The target is an acyl carrier protein from Aquimarina.

Target sequence: MENLLDEIAEIIAPIAECDIADVTPDVNLPNTLGVDSLRGLEIMVMIERKFKVKLSEERLQEMTTPKRIANMITEQL

Starting nanobody, numbered sequentially along the chain: QVQLQESGGGLVQPGGSLRLSCAASGSTSSIQNMGWYRQPPGKQREWVATIINGKIKEYADSVKGRFAISRDNAKNTVYLQMNDLKPEDTAVYYCNAETKSGDSWGQGTQVTVSS

Co-folded model of the target and the binder:
Amino acid sequence: MENLLDEIAEIIAPIAECDIADVTPDVNLPNTLGVDSLRGLEIMVMIERKFKVKLSEERLQEMTTPKRIANMITEQL
Amino acid sequence: QVQLQESGGGLVQPGGSLRLSCAASGSTSSIQNMGWYRQPPGKQREWVATIINGKIKEYADSVKGRFAISRDNAKNTVYLQMNDLKPEDTAVYYCNAETKSGDSWGQGTQVTVSS
Repeated sequence: MENLLDEIAEIIAPIAECDIADVTPDVNLPNTLGVDSLRGLEIMVMIERKFKVKLSEERLQEMTTPKRIANMITEQL
Repeated sequence: QVQLQESGGGLVQPGGSLRLSCAASGSTSSIQNMGWYRQPPGKQREWVATIINGKIKEYADSVKGRFAISRDNAKNTVYLQMNDLKPEDTAVYYCNAETKSGDSWGQGTQVTVSS
């Protein structure tokens, strides 16, 4: 996978314990995929590590969809 | 408030090309992402392409290599160049603008790919 949304989905699917095909750009992570605060933090750590970016823990609530995560990443590029 | 106006749809034969335009007006400085969705007949609206933070272009797998999204910042206009069109591309195409407070949508433009 070569694009940002695909790379984000590869991180989310194993942590959310869902099929990668269900990690669509607009899917609601807490409401549809059941991502709680702990798994949201795990996703944030993996994103920071993969993309070499800093994400604030206070912004965890903004991580509602893969596109929102992509916004947070691209703000630091 | 952001207002969006699509244009450029029409009837085209398989293998043909179309270029869609979406002009944004209003509070355009609040836009984080602009992109395109489509609604095929009898199906739910599906994502096609997005320019994320005006920097990163992303495409659905079904259109990669055939569609290209671009932006003219001076005109606040986003384009979708659609090449090698297939009957499966037949849909109403919607422009989308995302802000932190919500989304704005155009009224849609019909693209029909048929012999």

All structures and outcomes described here are computed predictions, and none was measured in an experiment.

## Round 1: N33V/Y59W

N33V/Y59W was expected to weaken binding relative to the starting design. The binder's Asn33, in CDR1, had hydrogen-bonded to target Asn71, while Tyr59, in CDR2, only grazed target Asn3. The variant could not be placed reliably on the target. A valine side chain cannot make that hydrogen bond, which may have mattered, but the two changes were not tried separately.

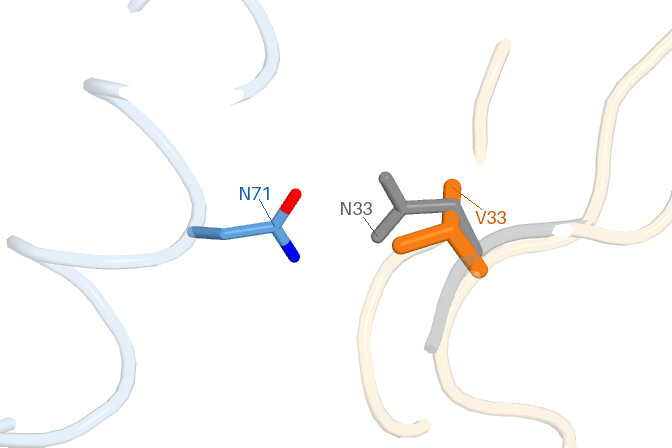
N33V near target Asn71, with the variant overlaid on the earlier pose, the old side chain in gray, the new one in orange and the target in blue. In every panel, a dashed line is a polar contact in that particular model; only those that persist from model to model count as bonds in the text.

## Round 2: N53F

In the model, N53F made the binder less sticky toward the target. Asn53, in CDR2, had rested against target Asn71 and Thr74, hydrogen-bonding to both and to the Asn71 backbone. With phenylalanine, no dependable binding mode emerged. The ring probably suited this polar stretch of helix poorly, since it added bulk and could replace none of those bonds.

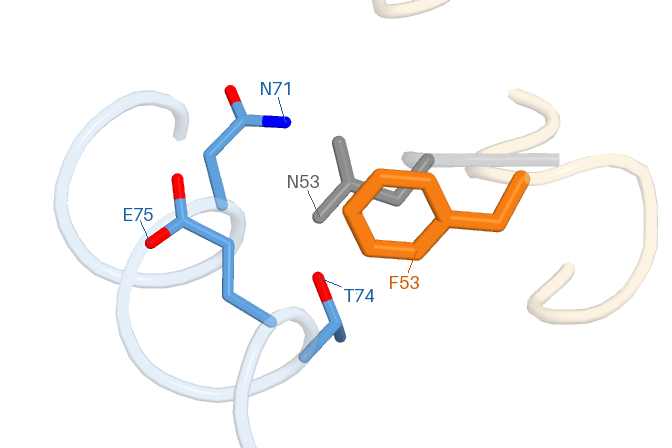
N53F overlaid on the earlier pose, beside target Asn71, Thr74 and Glu75.

## Round 3: N96S/E98L

The predicted interaction suffered with N96S/E98L, both in CDR3. The binder's Asn96 had only brushed target Lys67, whereas Glu98 lay against that lysine and formed a salt bridge with it, despite the like charge of target Asp26 nearby. The variant's pose was uncertain. Losing the salt bridge is a plausible cause, although the serine may have contributed.

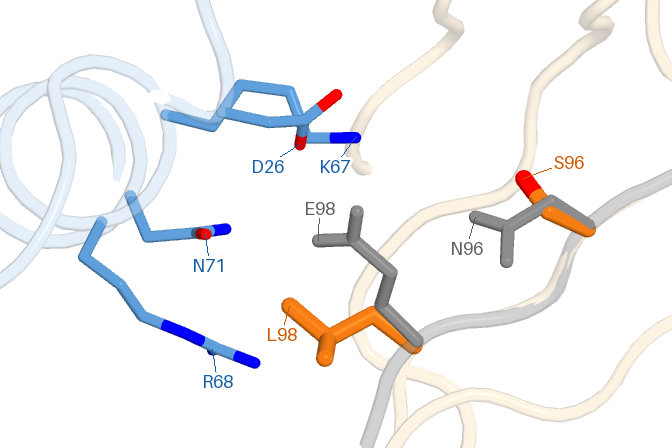
N96S/E98L overlaid on the earlier pose, with target Asp26, Lys67, Arg68 and Asn71.

## Round 4: E98Y

The E98Y change seemed to hurt predicted binding. Tyrosine removed the binder's negative charge near target Asp26, but also its means of forming a salt bridge with target Lys67, and the complex could not be modelled with confidence. With position 98 now changed alone, the likely reading is that attraction to the lysine was worth more than relief from the aspartate.

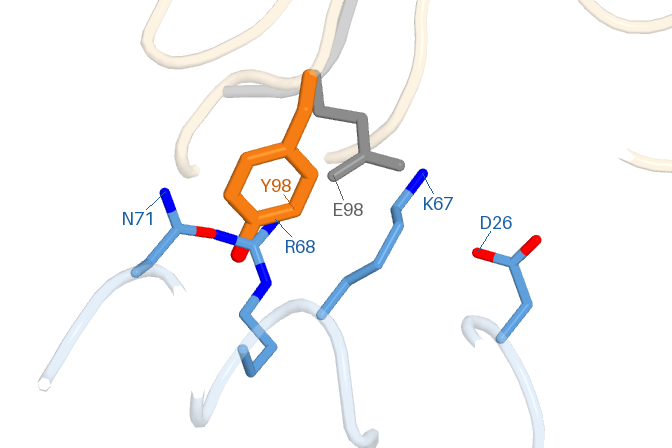
E98Y superimposed on the earlier pose, among target Asp26, Lys67, Arg68 and Asn71.

## Round 5: E58Q

Computed binding improved greatly with E58Q, which replaced the starting design as the running best. Glu58, in CDR2, had lain against target Asn3, Leu4 and Leu5 and hydrogen-bonded to the Leu4 backbone. Gln58 stayed against both leucines and bonded to the backbone of target Met1, Glu2, Leu4 and Leu5, while the binder's Ile56 gained contact with Met1.

A carboxylate can only accept hydrogen bonds, whereas an amide of nearly the same shape can also donate them. That probably made glutamine a better partner for exposed backbone, and shedding a negative charge beside the target's acidic N-terminal segment may have helped too.

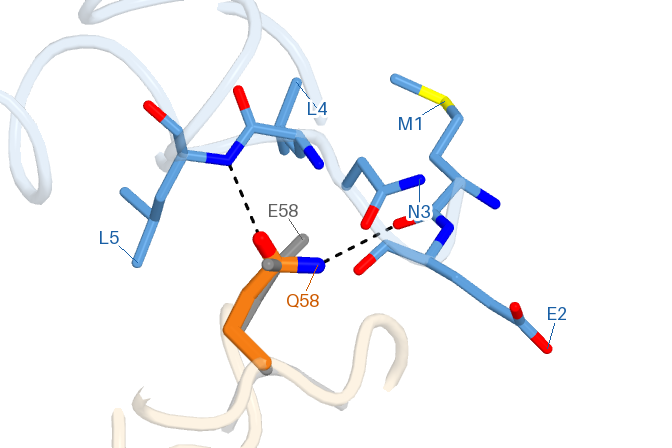
E58Q beside target Met1, Glu2, Asn3, Leu4 and Leu5.

## Round 6: N53D/I56W

Added to the E58Q design, N53D/I56W was expected to weaken binding severely. In CDR2, Asn53 had hydrogen-bonded to target Asn71 and Thr74, and Ile56 had nestled against target Met1, Leu4 and Thr74. No trustworthy pose was found for the variant. Aspartate lacks asparagine's donor group, and tryptophan may have been too large for the space, so either change could have been responsible.

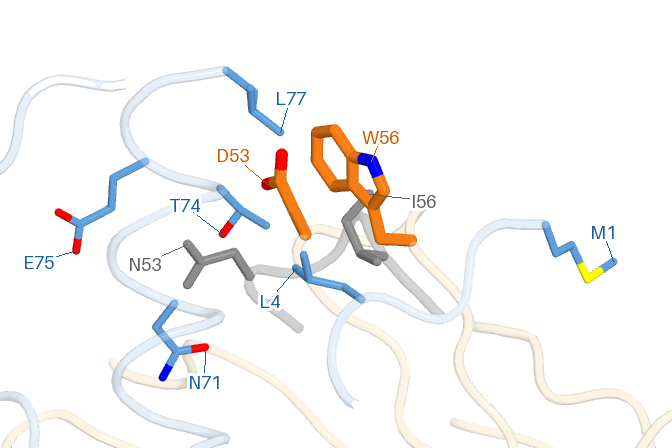
N53D/I56W with target Met1, Leu4, Asn71, Thr74, Glu75 and Leu77.

## Round 7: T50F/K57G

T50F/K57G, both in CDR2, made the modelled binder far less sticky. Thr50 had scarcely reached target Lys67, and Phe50 now pressed against both Lys67 and Pro25. The binder's Lys57 had skimmed target Met1 and Glu2, and Gly57 kept only a faint contact with Glu2. These contacts do not explain the loss, though the ring may have crowded the interface or the glycine loosened the loop.

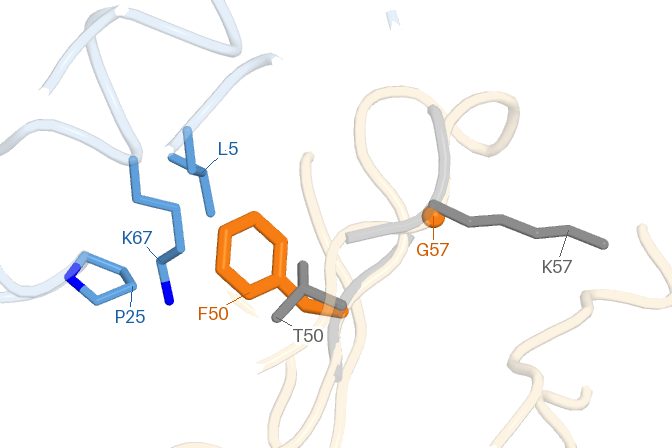
T50F/K57G with target Leu5, Pro25 and Lys67.

## Round 8: K100R

The predicted interaction was essentially unaffected by K100R, so the E58Q design remained the running best. Lys100, in CDR3, had made only glancing contact with target Arg68. Arg100 formed salt bridges with target Glu62 and Glu75 but also came close to target Arg59. Attraction and repulsion may have cancelled, and salt bridges exposed to water often contribute little anyway.

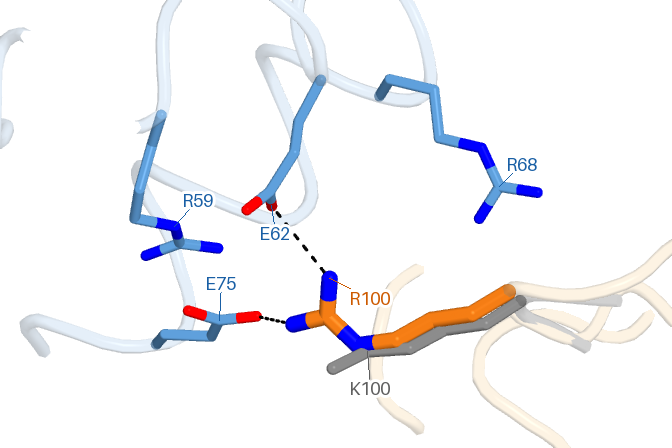
K100R among target Arg59, Glu62, Arg68 and Glu75.

## Round 9: N33S

The N33S change seemed to hurt badly in the prediction. The binder's Asn33 had hydrogen-bonded to target Asn71, but the shorter serine found no lasting partner. Elsewhere, the binder lost the hydrogen bonds from Gln32 to target Arg68 and from Tyr37 to target Asp26, along with the contact between Ile52 and target Leu5. Its Asn96 gained a bond to target Lys67. In this setting, Asn33 apparently helped seat the surrounding interface.

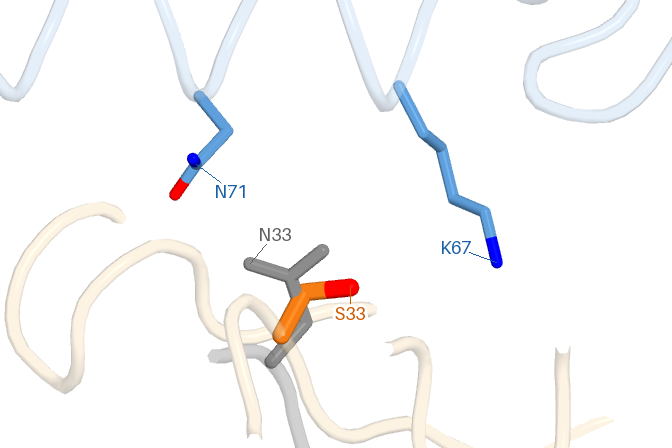
N33S beside target Lys67 and Asn71.

## Round 10: N33D

Computed binding worsened sharply with N33D. Aspartate kept the shape of the binder's Asn33, which had bonded to target Asn71, but exchanged a hydrogen-bond donor for a negative charge. The variant had no convincing placement on the target. Size alone therefore seemed insufficient here, and a neutral partner probably suited Asn71 better.

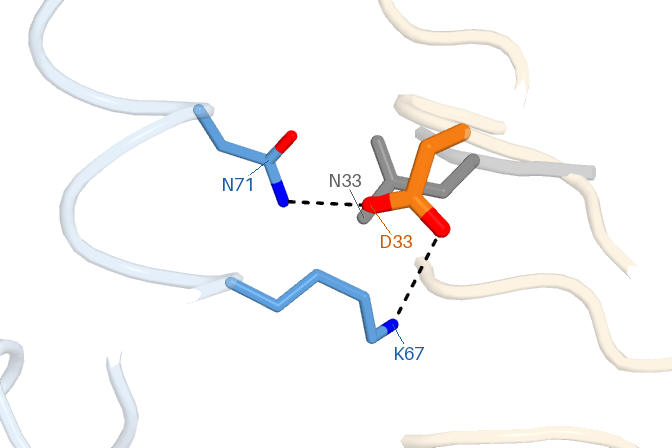
N33D beside target Lys67 and Asn71.

## Round 11: N33S/I52F

N33S/I52F was expected to improve binding, and both changes joined E58Q in the running best. Ile52, in CDR2, had touched target Leu5, Ala70 and Asn71. Phe52 kept those contacts and extended to Lys67 and Thr74, and this time Ser33 did hydrogen-bond to target Asn71.

Their neighbours in the binder adjusted. Gln32 gave up its bond to target Arg68 and settled against Asn71, Asn53 traded its bonds to Asn71 for one to the Thr74 backbone, and Asn96 bonded to target Lys67. Since N33S alone had been so damaging, the recovery can be credited to phenylalanine, whose broad ring may have steadied the serine within reach of its partner. Whether Phe52 needed the serine is unknown, as it was never tried with Asn33.

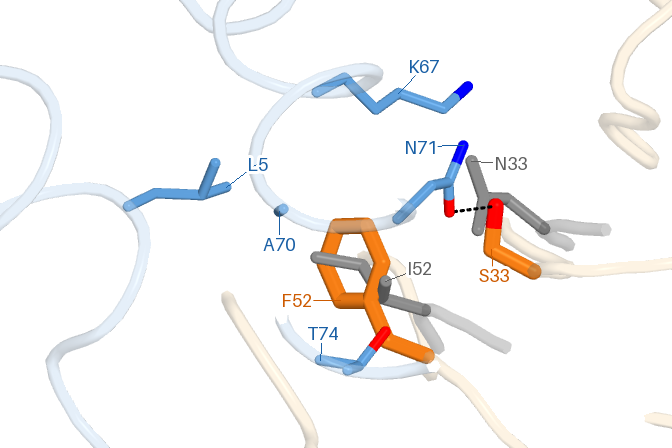
N33S/I52F with target Leu5, Lys67, Ala70, Asn71 and Thr74.

## Round 12: S33R/F52Y

In the model, S33R/F52Y left the binder far less sticky than the new running best. Ser33 had bonded to target Asn71, with Phe52 spread over the adjoining helix surface and target Leu5. The variant's binding mode was unresolved. A long, charged arginine might not have fitted, and tyrosine might have buried a hydroxyl without a partner, but the effects could not be separated.

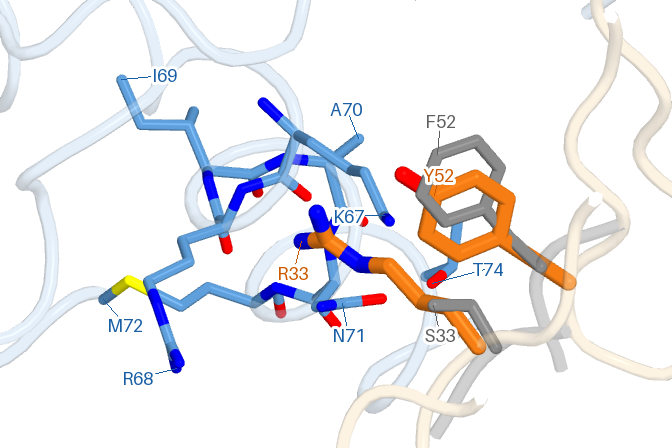
S33R/F52Y overlaid on the earlier pose, with target residues including Lys67, Ala70, Asn71 and Thr74.

## Round 13: S33H

The predicted interaction suffered with S33H. The binder's His33 leaned on target Asn71 without making the hydrogen bond that serine had. Gln32, Phe52 and Glu98 also lost their close packing with target Asn71, Leu5 and Lys67, respectively. This suggests that the imidazole took up too much room and eased its neighbours away from the target.

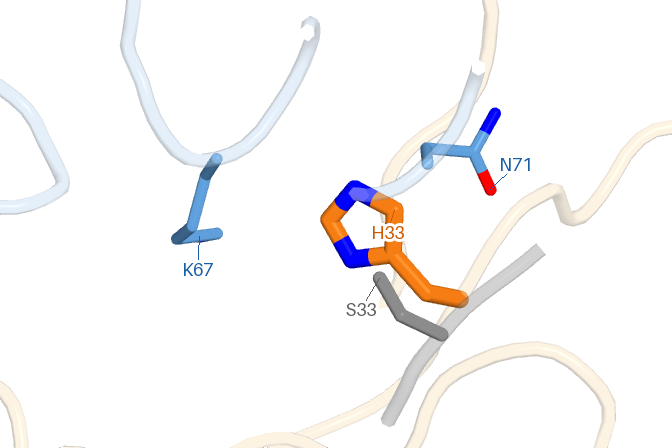
S33H beside target Lys67 and Asn71.

## Round 14: N96Y

The N96Y change in CDR3 seemed to hurt modelled binding. Tyr96 hydrogen-bonded to target Lys67, as Asn96 had. The binder gained a bond from Gln32 to target Asn71, and engaged target Arg68 through the Thr99 backbone and a salt bridge from Asp103. In return, its Lys100 backbone let go of Arg68, and Glu98 no longer lay snugly against Lys67. This reshuffling offers no clear explanation for the decline.

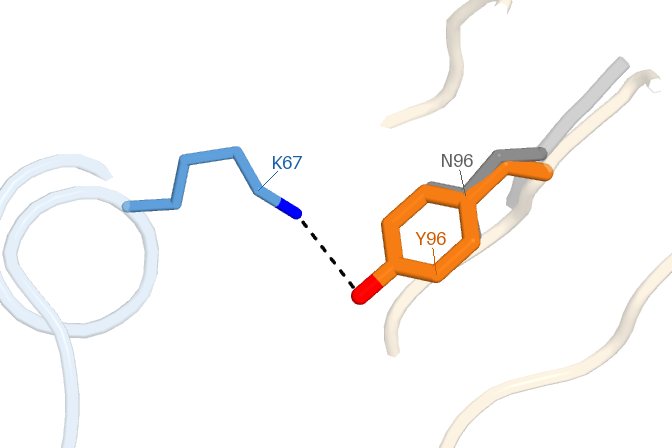
N96Y beside target Lys67.

## Round 15: I56L

Computed binding worsened with I56L. The binder's Ile56 had spanned target Met1 and Thr74, whereas Leu56 sat against Met1 and Leu4. The salt bridge from framework Lys64 to target Asp6 also disappeared. The two side chains are equal in size and similarly greasy, so the position of the branch probably mattered, with isoleucine better shaped to bridge the N-terminus and the helix.

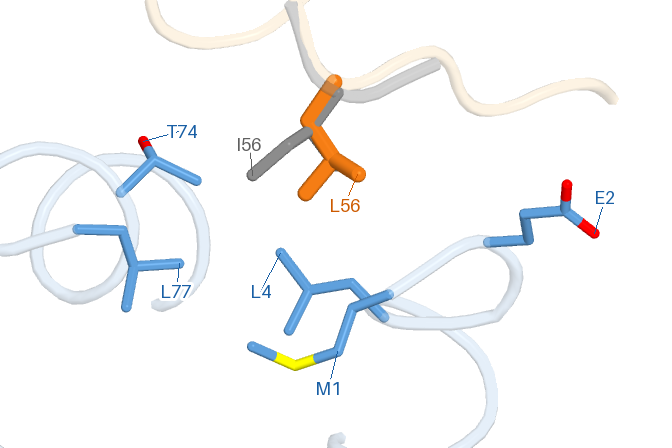
I56L with target Met1, Glu2, Leu4, Thr74 and Leu77.

## Round 16: N53W

N53W was expected to weaken binding. The binder's Asn53 had hydrogen-bonded to the backbone of target Thr74, but Trp53 hardly met that residue, and Phe52 lost contact with target Leu5. As with phenylalanine in round 2, an aromatic ring seemed a poor substitute for a small amide at this position.

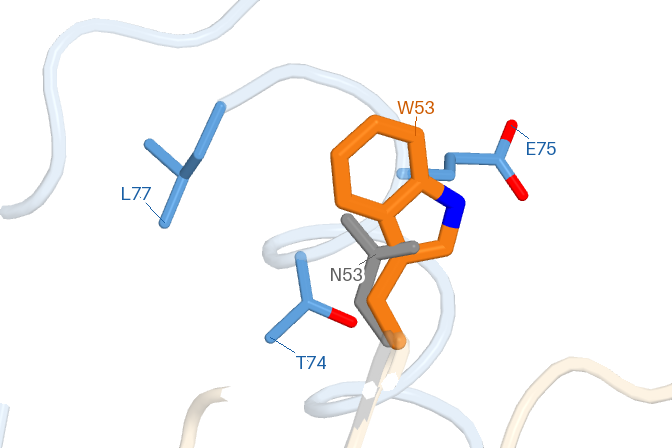
N53W near target Thr74, Glu75 and Leu77.

## Round 17: I56S

I56S made the modelled binder less sticky toward the target. Ser56 hydrogen-bonded to the backbone of target Met1 but gave up isoleucine's packing against Met1 and Thr74. The new polar contact apparently did not repay the loss of a well-fitted nonpolar surface.

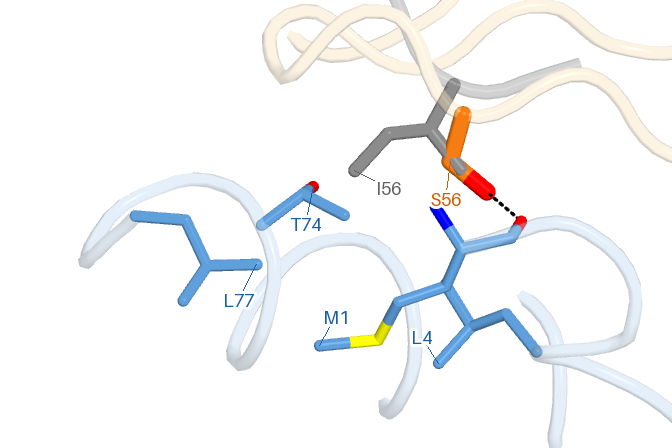
I56S with target Met1, Leu4, Thr74 and Leu77.

## The final design and what the target wants

The best design overall came from round 11. It carried N33S/I52F/E58Q and was predicted to bind far better than the starting nanobody, through a confidently modelled interface.

Final sequence: QVQLQESGGGLVQPGGSLRLSCAASGSTSSIQSMGWYRQPPGKQREWVATIFNGKIKQYADSVKGRFAISRDNAKNTVYLQMNDLKPEDTAVYYCNAETKSGDSWGQGTQVTVSS

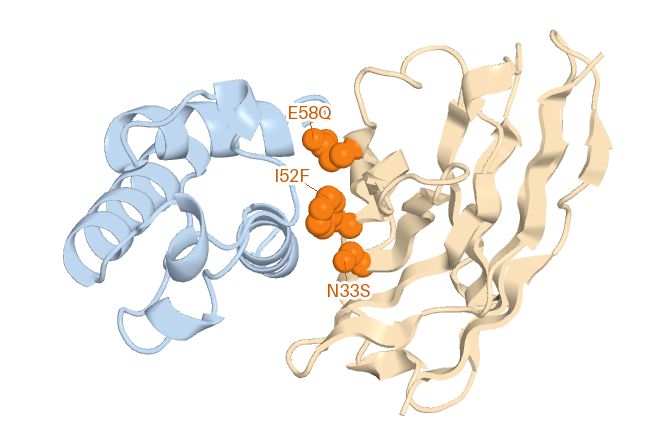
The whole final complex, with the target in pale blue, the binder in pale orange and the side chains of N33S/I52F/E58Q as orange spheres.

The predictions favored a binder that held both the target's N-terminal segment and the helix bearing Lys67 to Glu75, chiefly through CDR2. That meant a neutral amide at binder position 58 to pair with the N-terminal backbone, phenylalanine at 52 to cover target Leu5 and the helix face, and isoleucine at 56 to span target Met1 and Thr74. Small, neutral hydrogen-bonding side chains were preferred along the helix: asparagine at 53 and 96, and at 33 either asparagine alongside Ile52 or serine alongside Phe52.

They also favored a negative charge at binder position 98, where glutamate ended up pairing with target Lys67 and Arg68. The framework residues at the interface were never varied, but Tyr37 bonded to target Asp26 and Lys67, Trp47 covered target Leu5 and Pro25, and Lys64 paired with target Asp6.

The predictions argued against charge or bulk at binder position 33, serine there without Phe52, aromatic rings at 53, 96 or 98, and reshaping or shrinking Ile56. Extra salt bridges from position 100 brought no computed benefit. The predicted gains came from modest changes that refined the fit where binder and target already met.